The target is the Ivy family c-type lysozyme inhibitor from Methylobacterium fujisawaense.

Target sequence: MRRLLHVVVTVAALAPLPAQPVEPLGAALTFPQLVAGNPAYRMAWDRLLAEIPATDQKATFMRSLAGPATPMHAVGGDGRLLMVGTLCEPRNCDANDVVVVMIPPTNRMYAVHRRRVDVPLHLRFLGHPDPAMRAILIGQAKLADRPQAAR

Starting minibinder: MPNYSDEEFRKRSKELRKRIRKALKSLPKLKKSIKKTIEETMKEGSKTMPPKHYYLILQIILEFLLRQL

Predicted complex (target, then binder):
């Protein structure tokens, strides 16, 4: 990226802004991709999965990391930078999904697995989140329910 | 998803770190704990992450910071 403060750059001559243009971040990292490429994150994910009863068949998509996934994004919360990703069961995203929060550079993760059992949405928290982290997980899950602009 | 070599990812990550540090200087009100986490991620991630994942995580961090400006 070059500064365009010289006379030969007439478009920017009246606005000597040092601001750098933001390149489109069209390449997206999903949570399954993060786990697939990094053994420390795979181990951390497996530790969360161990908290789920082996008989819970609704967690199969989480064990296989199968299904639609959102691009990961960062938020500030509880005085920390948090990386957030989501994943849902193929063809059943409204009734079975998971929100994952990880805290870089550590391998610490938290999640909320949401399952619709009949009418009520049933929540399972993973990684022993405290009340502040549980509120963050719920908030991110509710944002995932909203239609995106242009969706 | 870019298909750069590992060395190209490292070069581009070096540029992203410069942009991230510049953005941090422009955000005096951003909490110190968040700035510290970002610096730790840049330092430790270069050693512990595959180059592609490190690059993509730096992009996510930069996008977060630009939303704060």
């Amino acid at each position: 990226m070059r500064r365009l403060l010289h006379v030969v750059v007439t478009v920017a001559a009246l606005a000597p802004l040092p601001a750098q243009p933001v390149e489109p971040l069209g390449a997206a990292l999903t949570f399954p991709q993060l786990v697939a490429g990094n053994p420390a994150y795979r181990m951390a994910w497996d530790r969360l999965l161990a908290e789920i009863p082996a008989t819970d068949q609704k967690a199969t998509f989480m064990r296989s990391l199968a299904g639609p996934a959102t691009p990961m994004h960062a938020v500030g919360g509880d005085g920390r930078l948090l990386m957030v990703g989501t994943l849902c069961e193929p063809r059943n995203c409204d009734a079975n999904d998971v929100v994952v929060v990880m805290i870089p550079p550590t391998n610490r993760m938290y999640a909320v697995h949401r399952r619709r059992v009949d009418v009520p949405l049933h929540l399972r928290f993973l990684g022993h989140p405290d009340p502040a982290m549980r509120a963050i997980l719920i908030g991110q899950a509710k944002l995932a329910d909203r239609p995106q602009a242009a969706r | 998803m870019p298909n750069y070599s590992d060395e190209e990812f490292r070069k581009r990550s070096k540029e992203l770190r410069k942009r991230i540090r510049k953005a941090l200087k422009s955000l005096p009100k951003l909490k110190k704990s968040i700035k510290k986490t970002i610096e730790e991620t840049m330092k430790e991630g270069s050693k512990t992450m595959p180059p592609k994942h490190y690059y993509l995580i730096l992009q996510i961090i930069l996008e977060f910071l630009l939303r704060q400006l």

Every structure and binding outcome here is a prediction drawn from modelled interfaces, and none has been measured.

Problem: Does F64Y, in the binder's third helix, improve predicted binding, or is it a liability?

Solution: Neither; it's predicted to be neutral. Tyrosine rests against the same target strand residues as Phe64: Ala74, Val75, Gly76 and Leu81. The ring seems to do the work, with the added hydroxyl contributing little. The starting design remains the baseline.

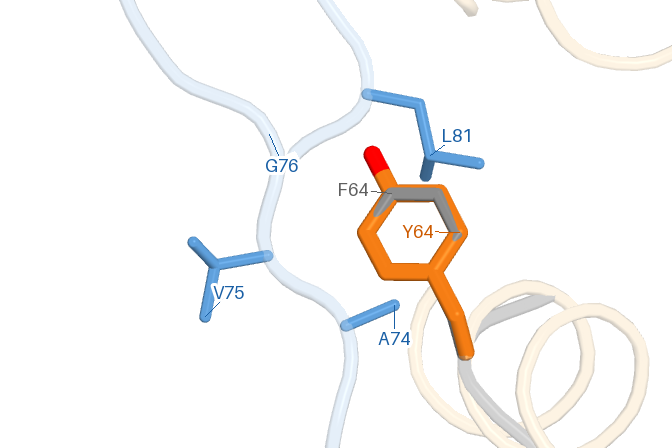
F64Y beside target Ala74, Val75, Gly76 and Leu81, with the old side chain gray, the new one orange and target residues blue. Only one of the repeated predictions is pictured each time, with dashes for its possible hydrogen bonds; a bond that most other predictions lack is treated as absent in the text.

Problem: Is predicted binding lost with I60M, also in the third helix?

Solution: Yes, it declines. Ile60 sits among target Leu29, Met72, His73, Ala74 and Met83. Methionine gives up Leu29 and Ala74, and binder Ile34 loses target Leu81. A compact, branched side chain probably fills this greasy spot better than a flexible one, so isoleucine stays.

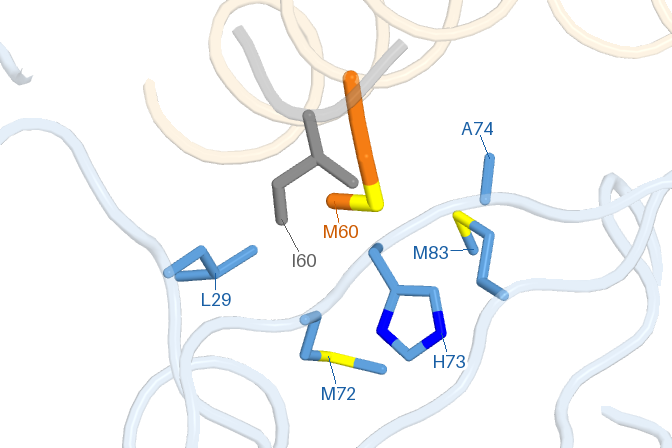
I60M with target Leu29, Met72, His73, Ala74 and Met83.

Problem: What's H53F, in the third helix, likely to do to binding?

Solution: Likely enhance it. His53 leans on target Leu34 and Gly37. Phenylalanine keeps both and reaches Leu29, although binder Ile60 slips off target Met83. A nonpolar ring plausibly suits these leucines better than polar histidine does. H53F joins the baseline.

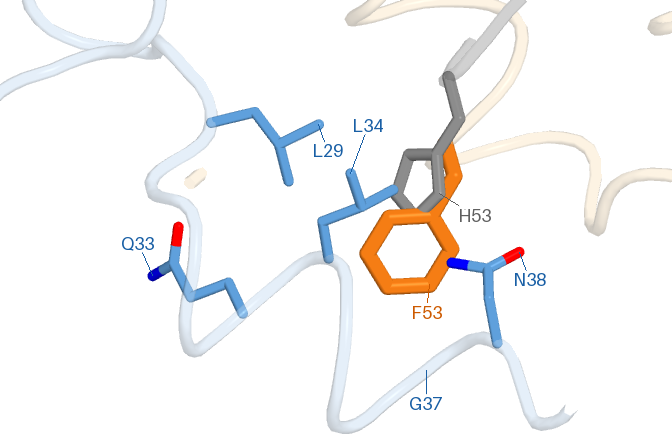
H53F with target Leu29, Gln33, Leu34, Gly37 and Asn38.

Problem: True or false: E44D, in the second helix, would cost the binder some predicted binding.

Solution: True, the model says binding is lost. Glu44 lies against target Pro105, while aspartate, one carbon shorter, holds no lasting contact. Binder Glu40 also loses Pro105 as Thr41 gains it, and Phe53 trades target Leu29 for Tyr41. The charge is unchanged, so lost reach is the likelier cause. Glu44 stays.

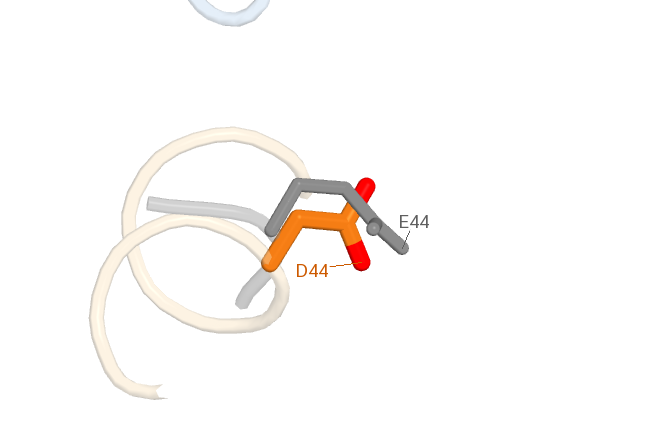
E44D with the old binder laid onto the new pose, and no target residue near enough to draw.

Problem: What does F64M do to predicted binding?

Solution: It weakens it. Methionine still meets target Ala74, Val75 and Leu81, but leaves Gly76, which binder Ile34 picks up. Binder Glu40 also loses target Pro105. Since tyrosine is tolerated here, a flat ring appears to cover this strand best. Phe64 stays.

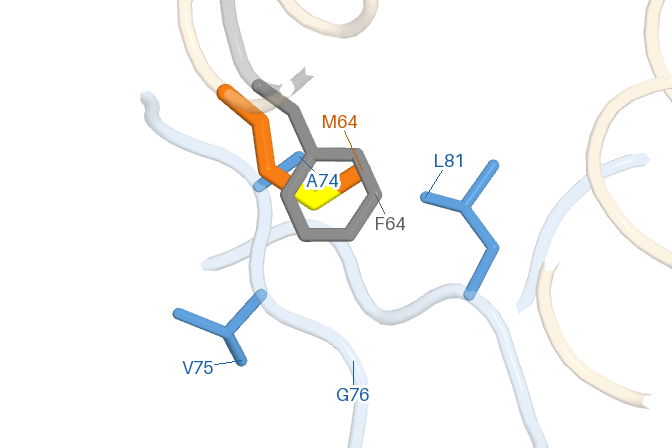
F64M with target Ala74, Val75, Gly76 and Leu81.

Problem: Does R67M, near the end of the third helix, weaken predicted binding?

Solution: Yes, it does. Arg67 hydrogen-bonds to the backbone of target Ala74. Methionine's side chain cannot donate that bond and finds no stable partner, which probably explains the drop. Binder Glu63 also leaves target Leu25, though Ile60 regains Met83. The baseline keeps arginine.

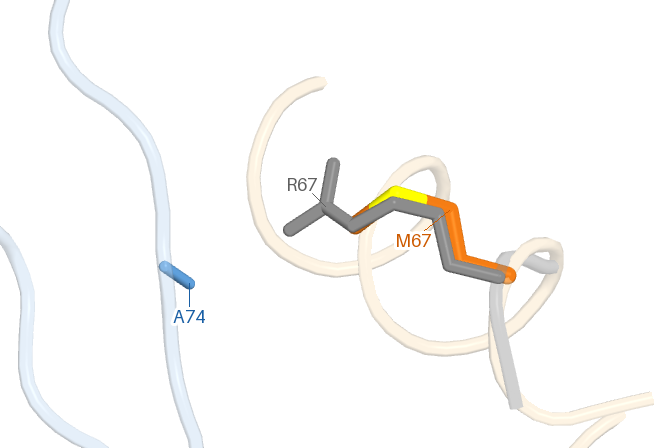
R67M beside target Ala74.

Problem: Does M49L, in the loop before the third helix, help predicted binding or hurt it?

Solution: It improves predicted binding. Both side chains only graze target Asn38 and Tyr41, and the visible gain is elsewhere, where binder Gln59 now meets target Leu25. The local contacts don't explain the result, though leucine may steady the loop. M49L is carried forward.

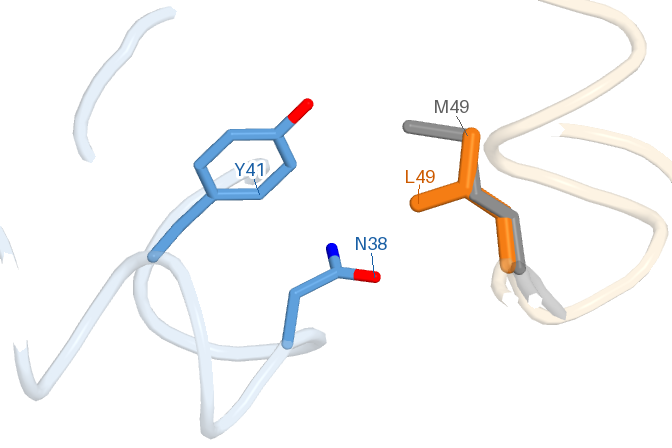
M49L near target Asn38 and Tyr41.

Problem: Is predicted binding lost with L49A, at that same loop position?

Solution: Yes, it falls sharply. Alanine gives up leucine's light touch on target Asn38 and Tyr41, which seems too little to account for such a drop. Perhaps hydrophobic bulk here supports the binder's own shape. Leu49 stays.

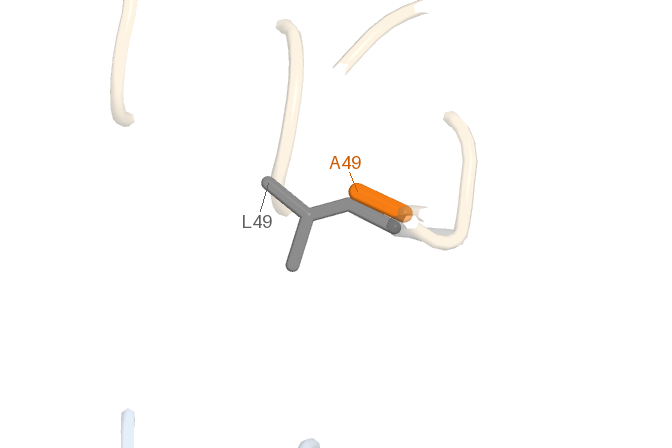
L49A with the old binder overlaid on the new pose, and no target residue close enough to show.

Problem: What's L56D, in the third helix, likely to do to binding?

Solution: Likely diminish it. Leu56 nestles against target Leu29. Aspartate keeps that contact, adds Ala27, and hydrogen-bonds to the backbone of Ala28 and Leu29, while binder Met1 loses target Gln33. Stripping water from a charged group beside a leucine may cost more than the new bonds repay. The baseline keeps Leu56.

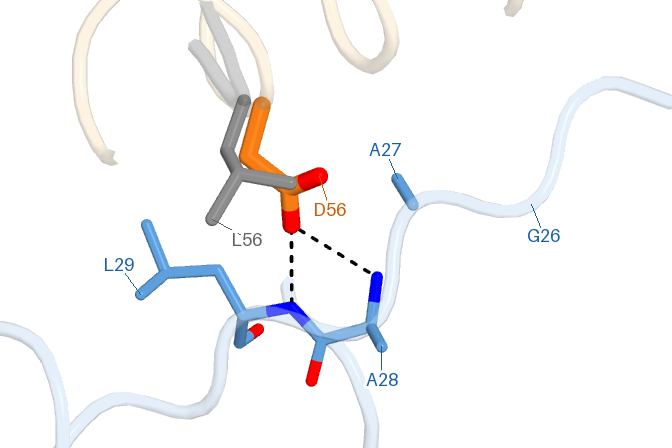
L56D with target Gly26, Ala27, Ala28 and Leu29.

Problem: True or false: L66A, late in the third helix, would cost some predicted binding.

Solution: False; binding is expected to hold. Leu66 only brushes target Leu25. Alanine makes no lasting contact, and binder Leu62 also lets go of Leu25, suggesting that these peripheral contacts matter little. With nothing gained, the baseline stands.

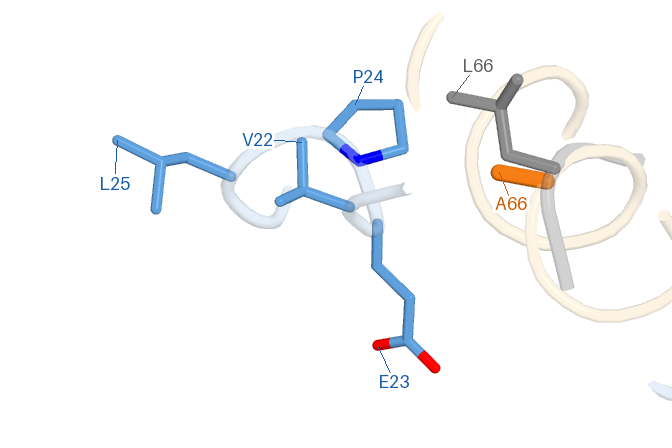
L66A near target Val22, Glu23, Pro24 and Leu25.

Problem: What does E63S, in the third helix, do to predicted binding?

Solution: Nothing notable; it holds steady. Glutamate and serine both touch Leu25 in a target loop, so neither length nor negative charge seems necessary here. Glu63 remains.

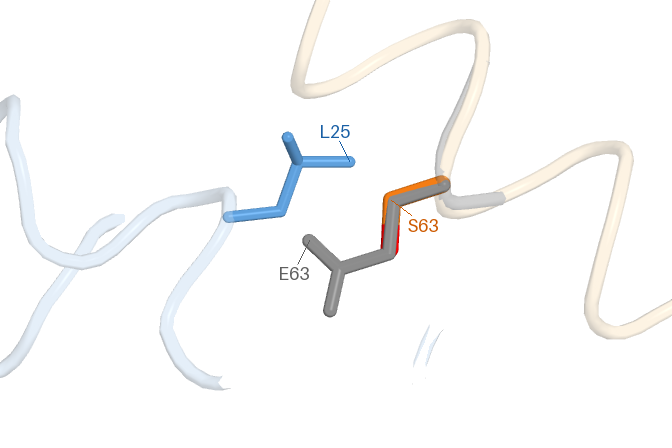
E63S beside target Leu25, with the old binder laid onto the new pose.

Problem: Does T37Q, in the second helix, weaken predicted binding?

Solution: No, it strengthens it. Thr37 simply rests on target Leu81. Glutamine keeps that contact and hydrogen-bonds to the backbone of both Leu81 and Pro104. Its longer reach and its amide, which can both donate and accept, plausibly outweigh binder Ile38 losing Leu81. T37Q enters the baseline.

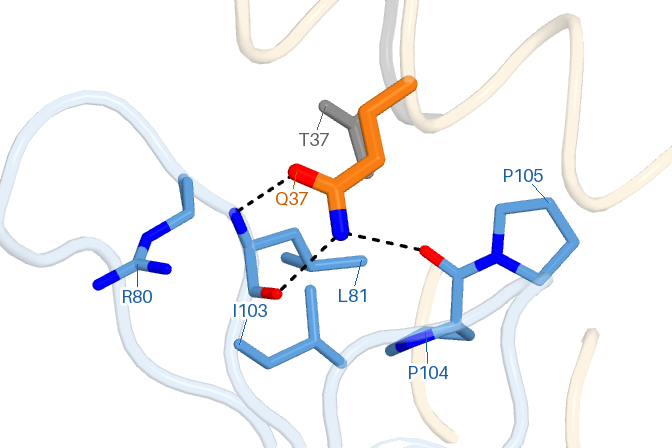
T37Q with target Arg80, Leu81, Ile103, Pro104 and Pro105.

Problem: Is T41I, a turn further along the second helix, a predicted improvement or a liability?

Solution: Neither; the prediction is neutral. Thr41 sits against target Pro104 and Pro105 and hydrogen-bonds to the Pro104 backbone. Isoleucine drops the bond but touches both prolines, and its extra nonpolar surface may compensate. Thr41 stays.

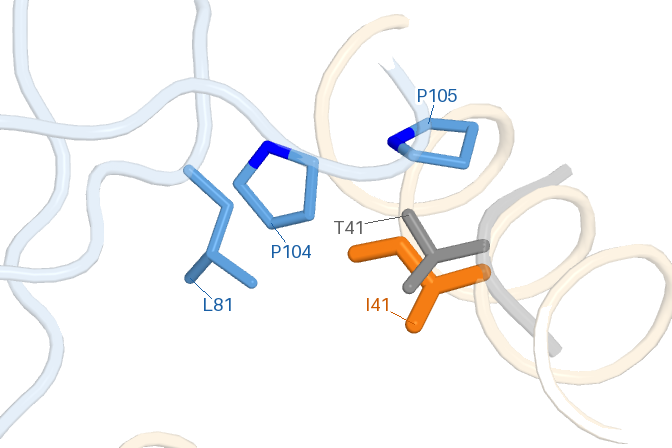
T41I with target Leu81, Pro104 and Pro105.

Problem: Is predicted binding lost with E44M?

Solution: No, it's preserved. Methionine reaches target Pro105 just as glutamate does. Together with the aspartate result, this suggests that length matters more than charge at binder position 44. The baseline is unchanged.

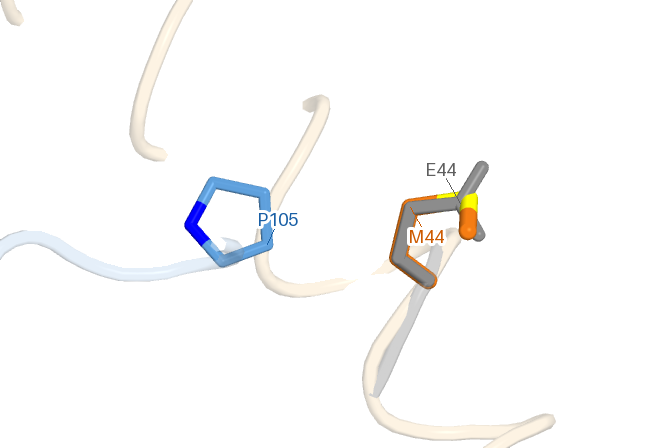
E44M beside target Pro105.

Problem: What's E40K, in the second helix, likely to do to binding?

Solution: Likely nothing. Lysine reverses the charge yet lies against target Pro105 as Glu40 does. Proline is uncharged, so the carbon stretch of either side chain probably serves. Glu40 is kept.

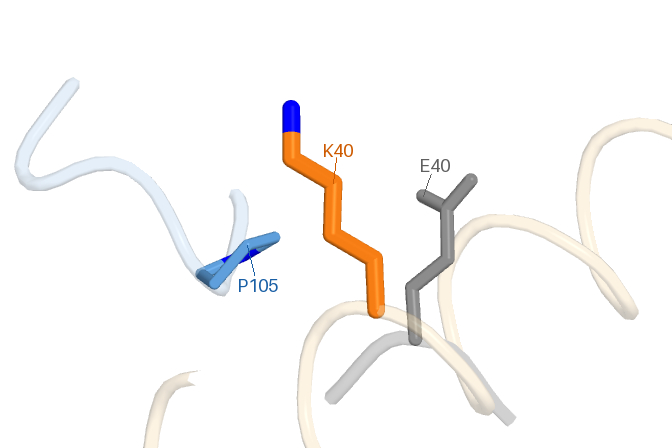
E40K beside target Pro105.

Problem: True or false: E63N would reduce predicted binding.

Solution: False; the model retains it. In the current baseline, Glu63 only skims target Val22, Pro24, Leu25 and Gly26. Asparagine settles on none of them, and there appears to be little to lose. The swap is not adopted.

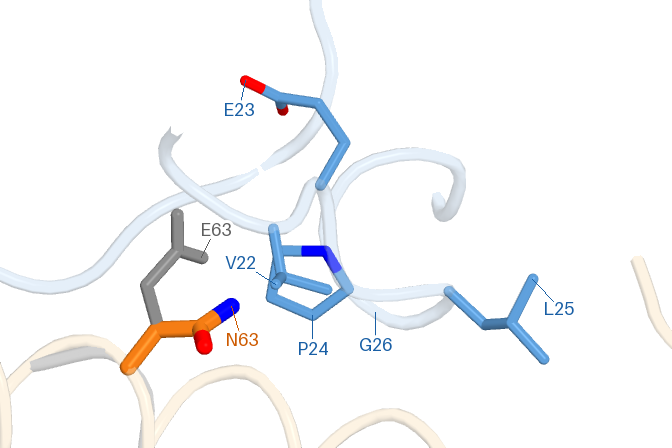
E63N near the target loop from Val22 to Gly26.

Problem: What does Q37Y do to predicted binding?

Solution: It weakens it greatly. Tyrosine touches target Arg80 and Leu81 and still bonds to the Pro104 backbone, but loses glutamine's hydrogen bond to Leu81. Binder Ser33 loses its bond to target Gly79, while Glu40 and Thr41 lose their packing against Pro105 and Pro104, respectively. New contacts from binder Ile38, Leu49 and Ile57 don't rescue it. The bulky ring probably unsettles the second helix's fit, and Gln37 stays.

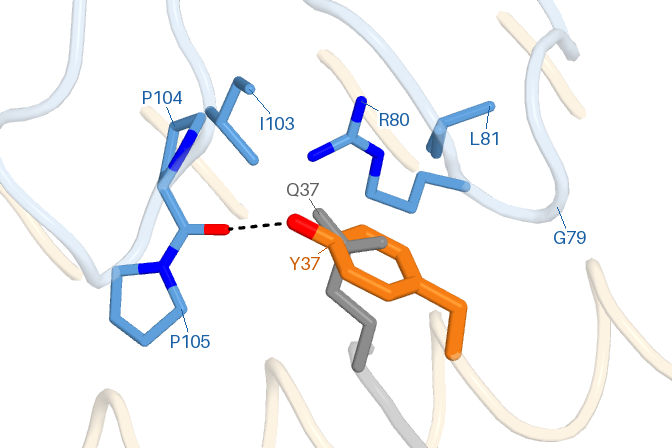
Q37Y with target Gly79, Arg80, Leu81, Ile103, Pro104 and Pro105.

Problem: Does P50L, in the loop before the third helix, weaken predicted binding?

Solution: No, binding looks unaffected in the model. Pro50 makes glancing contact with target Gly37 and Asn38, and leucine with Gly37 alone. Proline's rigidity seems dispensable here, but leucine offers no advantage, so Pro50 remains.

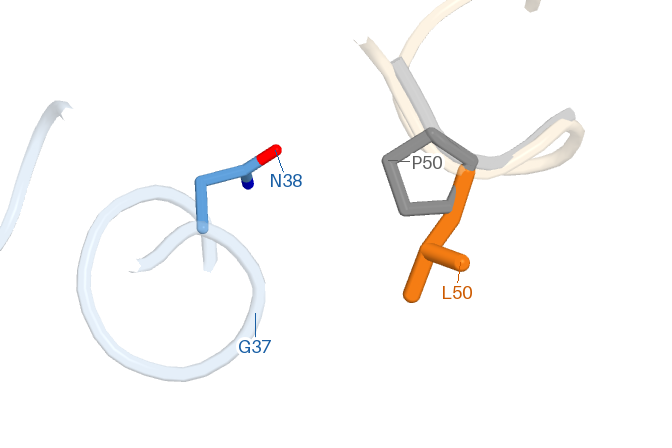
P50L near target Gly37 and Asn38.

Problem: Does E63K improve predicted binding, or is it a liability?

Solution: Neither; it comes out neutral in the prediction. Where glutamate skims the target loop, lysine leans on Leu25 and hydrogen-bonds to its backbone. Binder Arg12, Leu16 and Arg19 also engage target Glu23, with Arg12 forming a salt bridge. These additions bring no clear benefit, perhaps because a loop is costly to pin down. Glu63 stays.

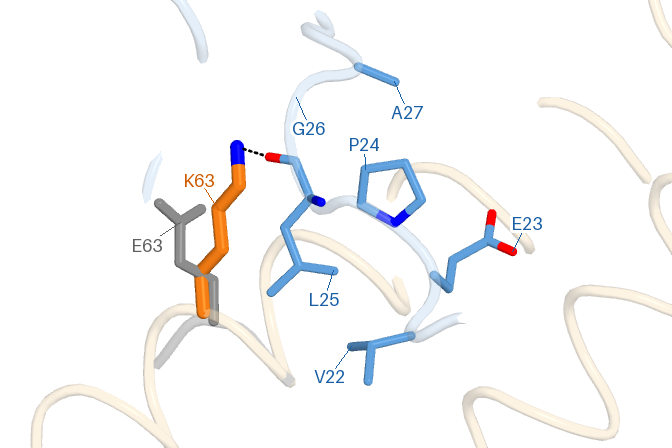
E63K with the target loop from Val22 to Ala27.

The best design overall carries H53F, M49L and T37Q. It is predicted to bind far better than the starting design, and its modelled interface is a confident one.

Final minibinder: MPNYSDEEFRKRSKELRKRIRKALKSLPKLKKSIKKQIEETMKEGSKTLPPKFYYLILQIILEFLLRQL

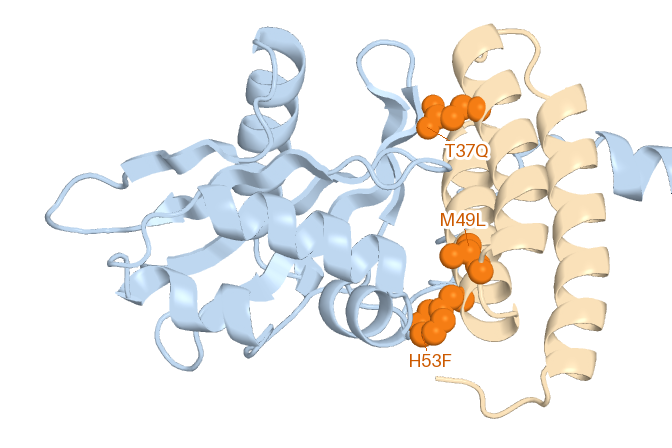
The final complex, with the target pale blue, the binder pale orange and side chains that differ from the start as orange spheres.

The predictions favor a nonpolar face on the binder's third helix. That means phenylalanine at 53 against target Leu29 and Leu34, leucine at 56 on Leu29, branched isoleucine at 60 between Leu29, Ala74 and Met83, and an aromatic ring at 64 over Ala74 to Gly76. In the preceding loop, leucine is preferred at binder position 49, despite its faint contact with the target.

Around that core, the models favor side chains that reach the target's backbone: binder Gln37 to Leu81 and Pro104, and binder Arg67 to Ala74. Binder position 44 seems to need enough length to meet target Pro105, while positions 40, 41, 50, 63 and 66 tolerate the swaps tried.

The predictions argue most strongly against tyrosine at binder position 37 and alanine at 49. They also disfavor methionine at 60, 64 or 67, and aspartate at 44 or 56. Extra hydrogen bonds alone do not assure better predicted binding, especially when a charge takes the place of a well-seated hydrophobic side chain.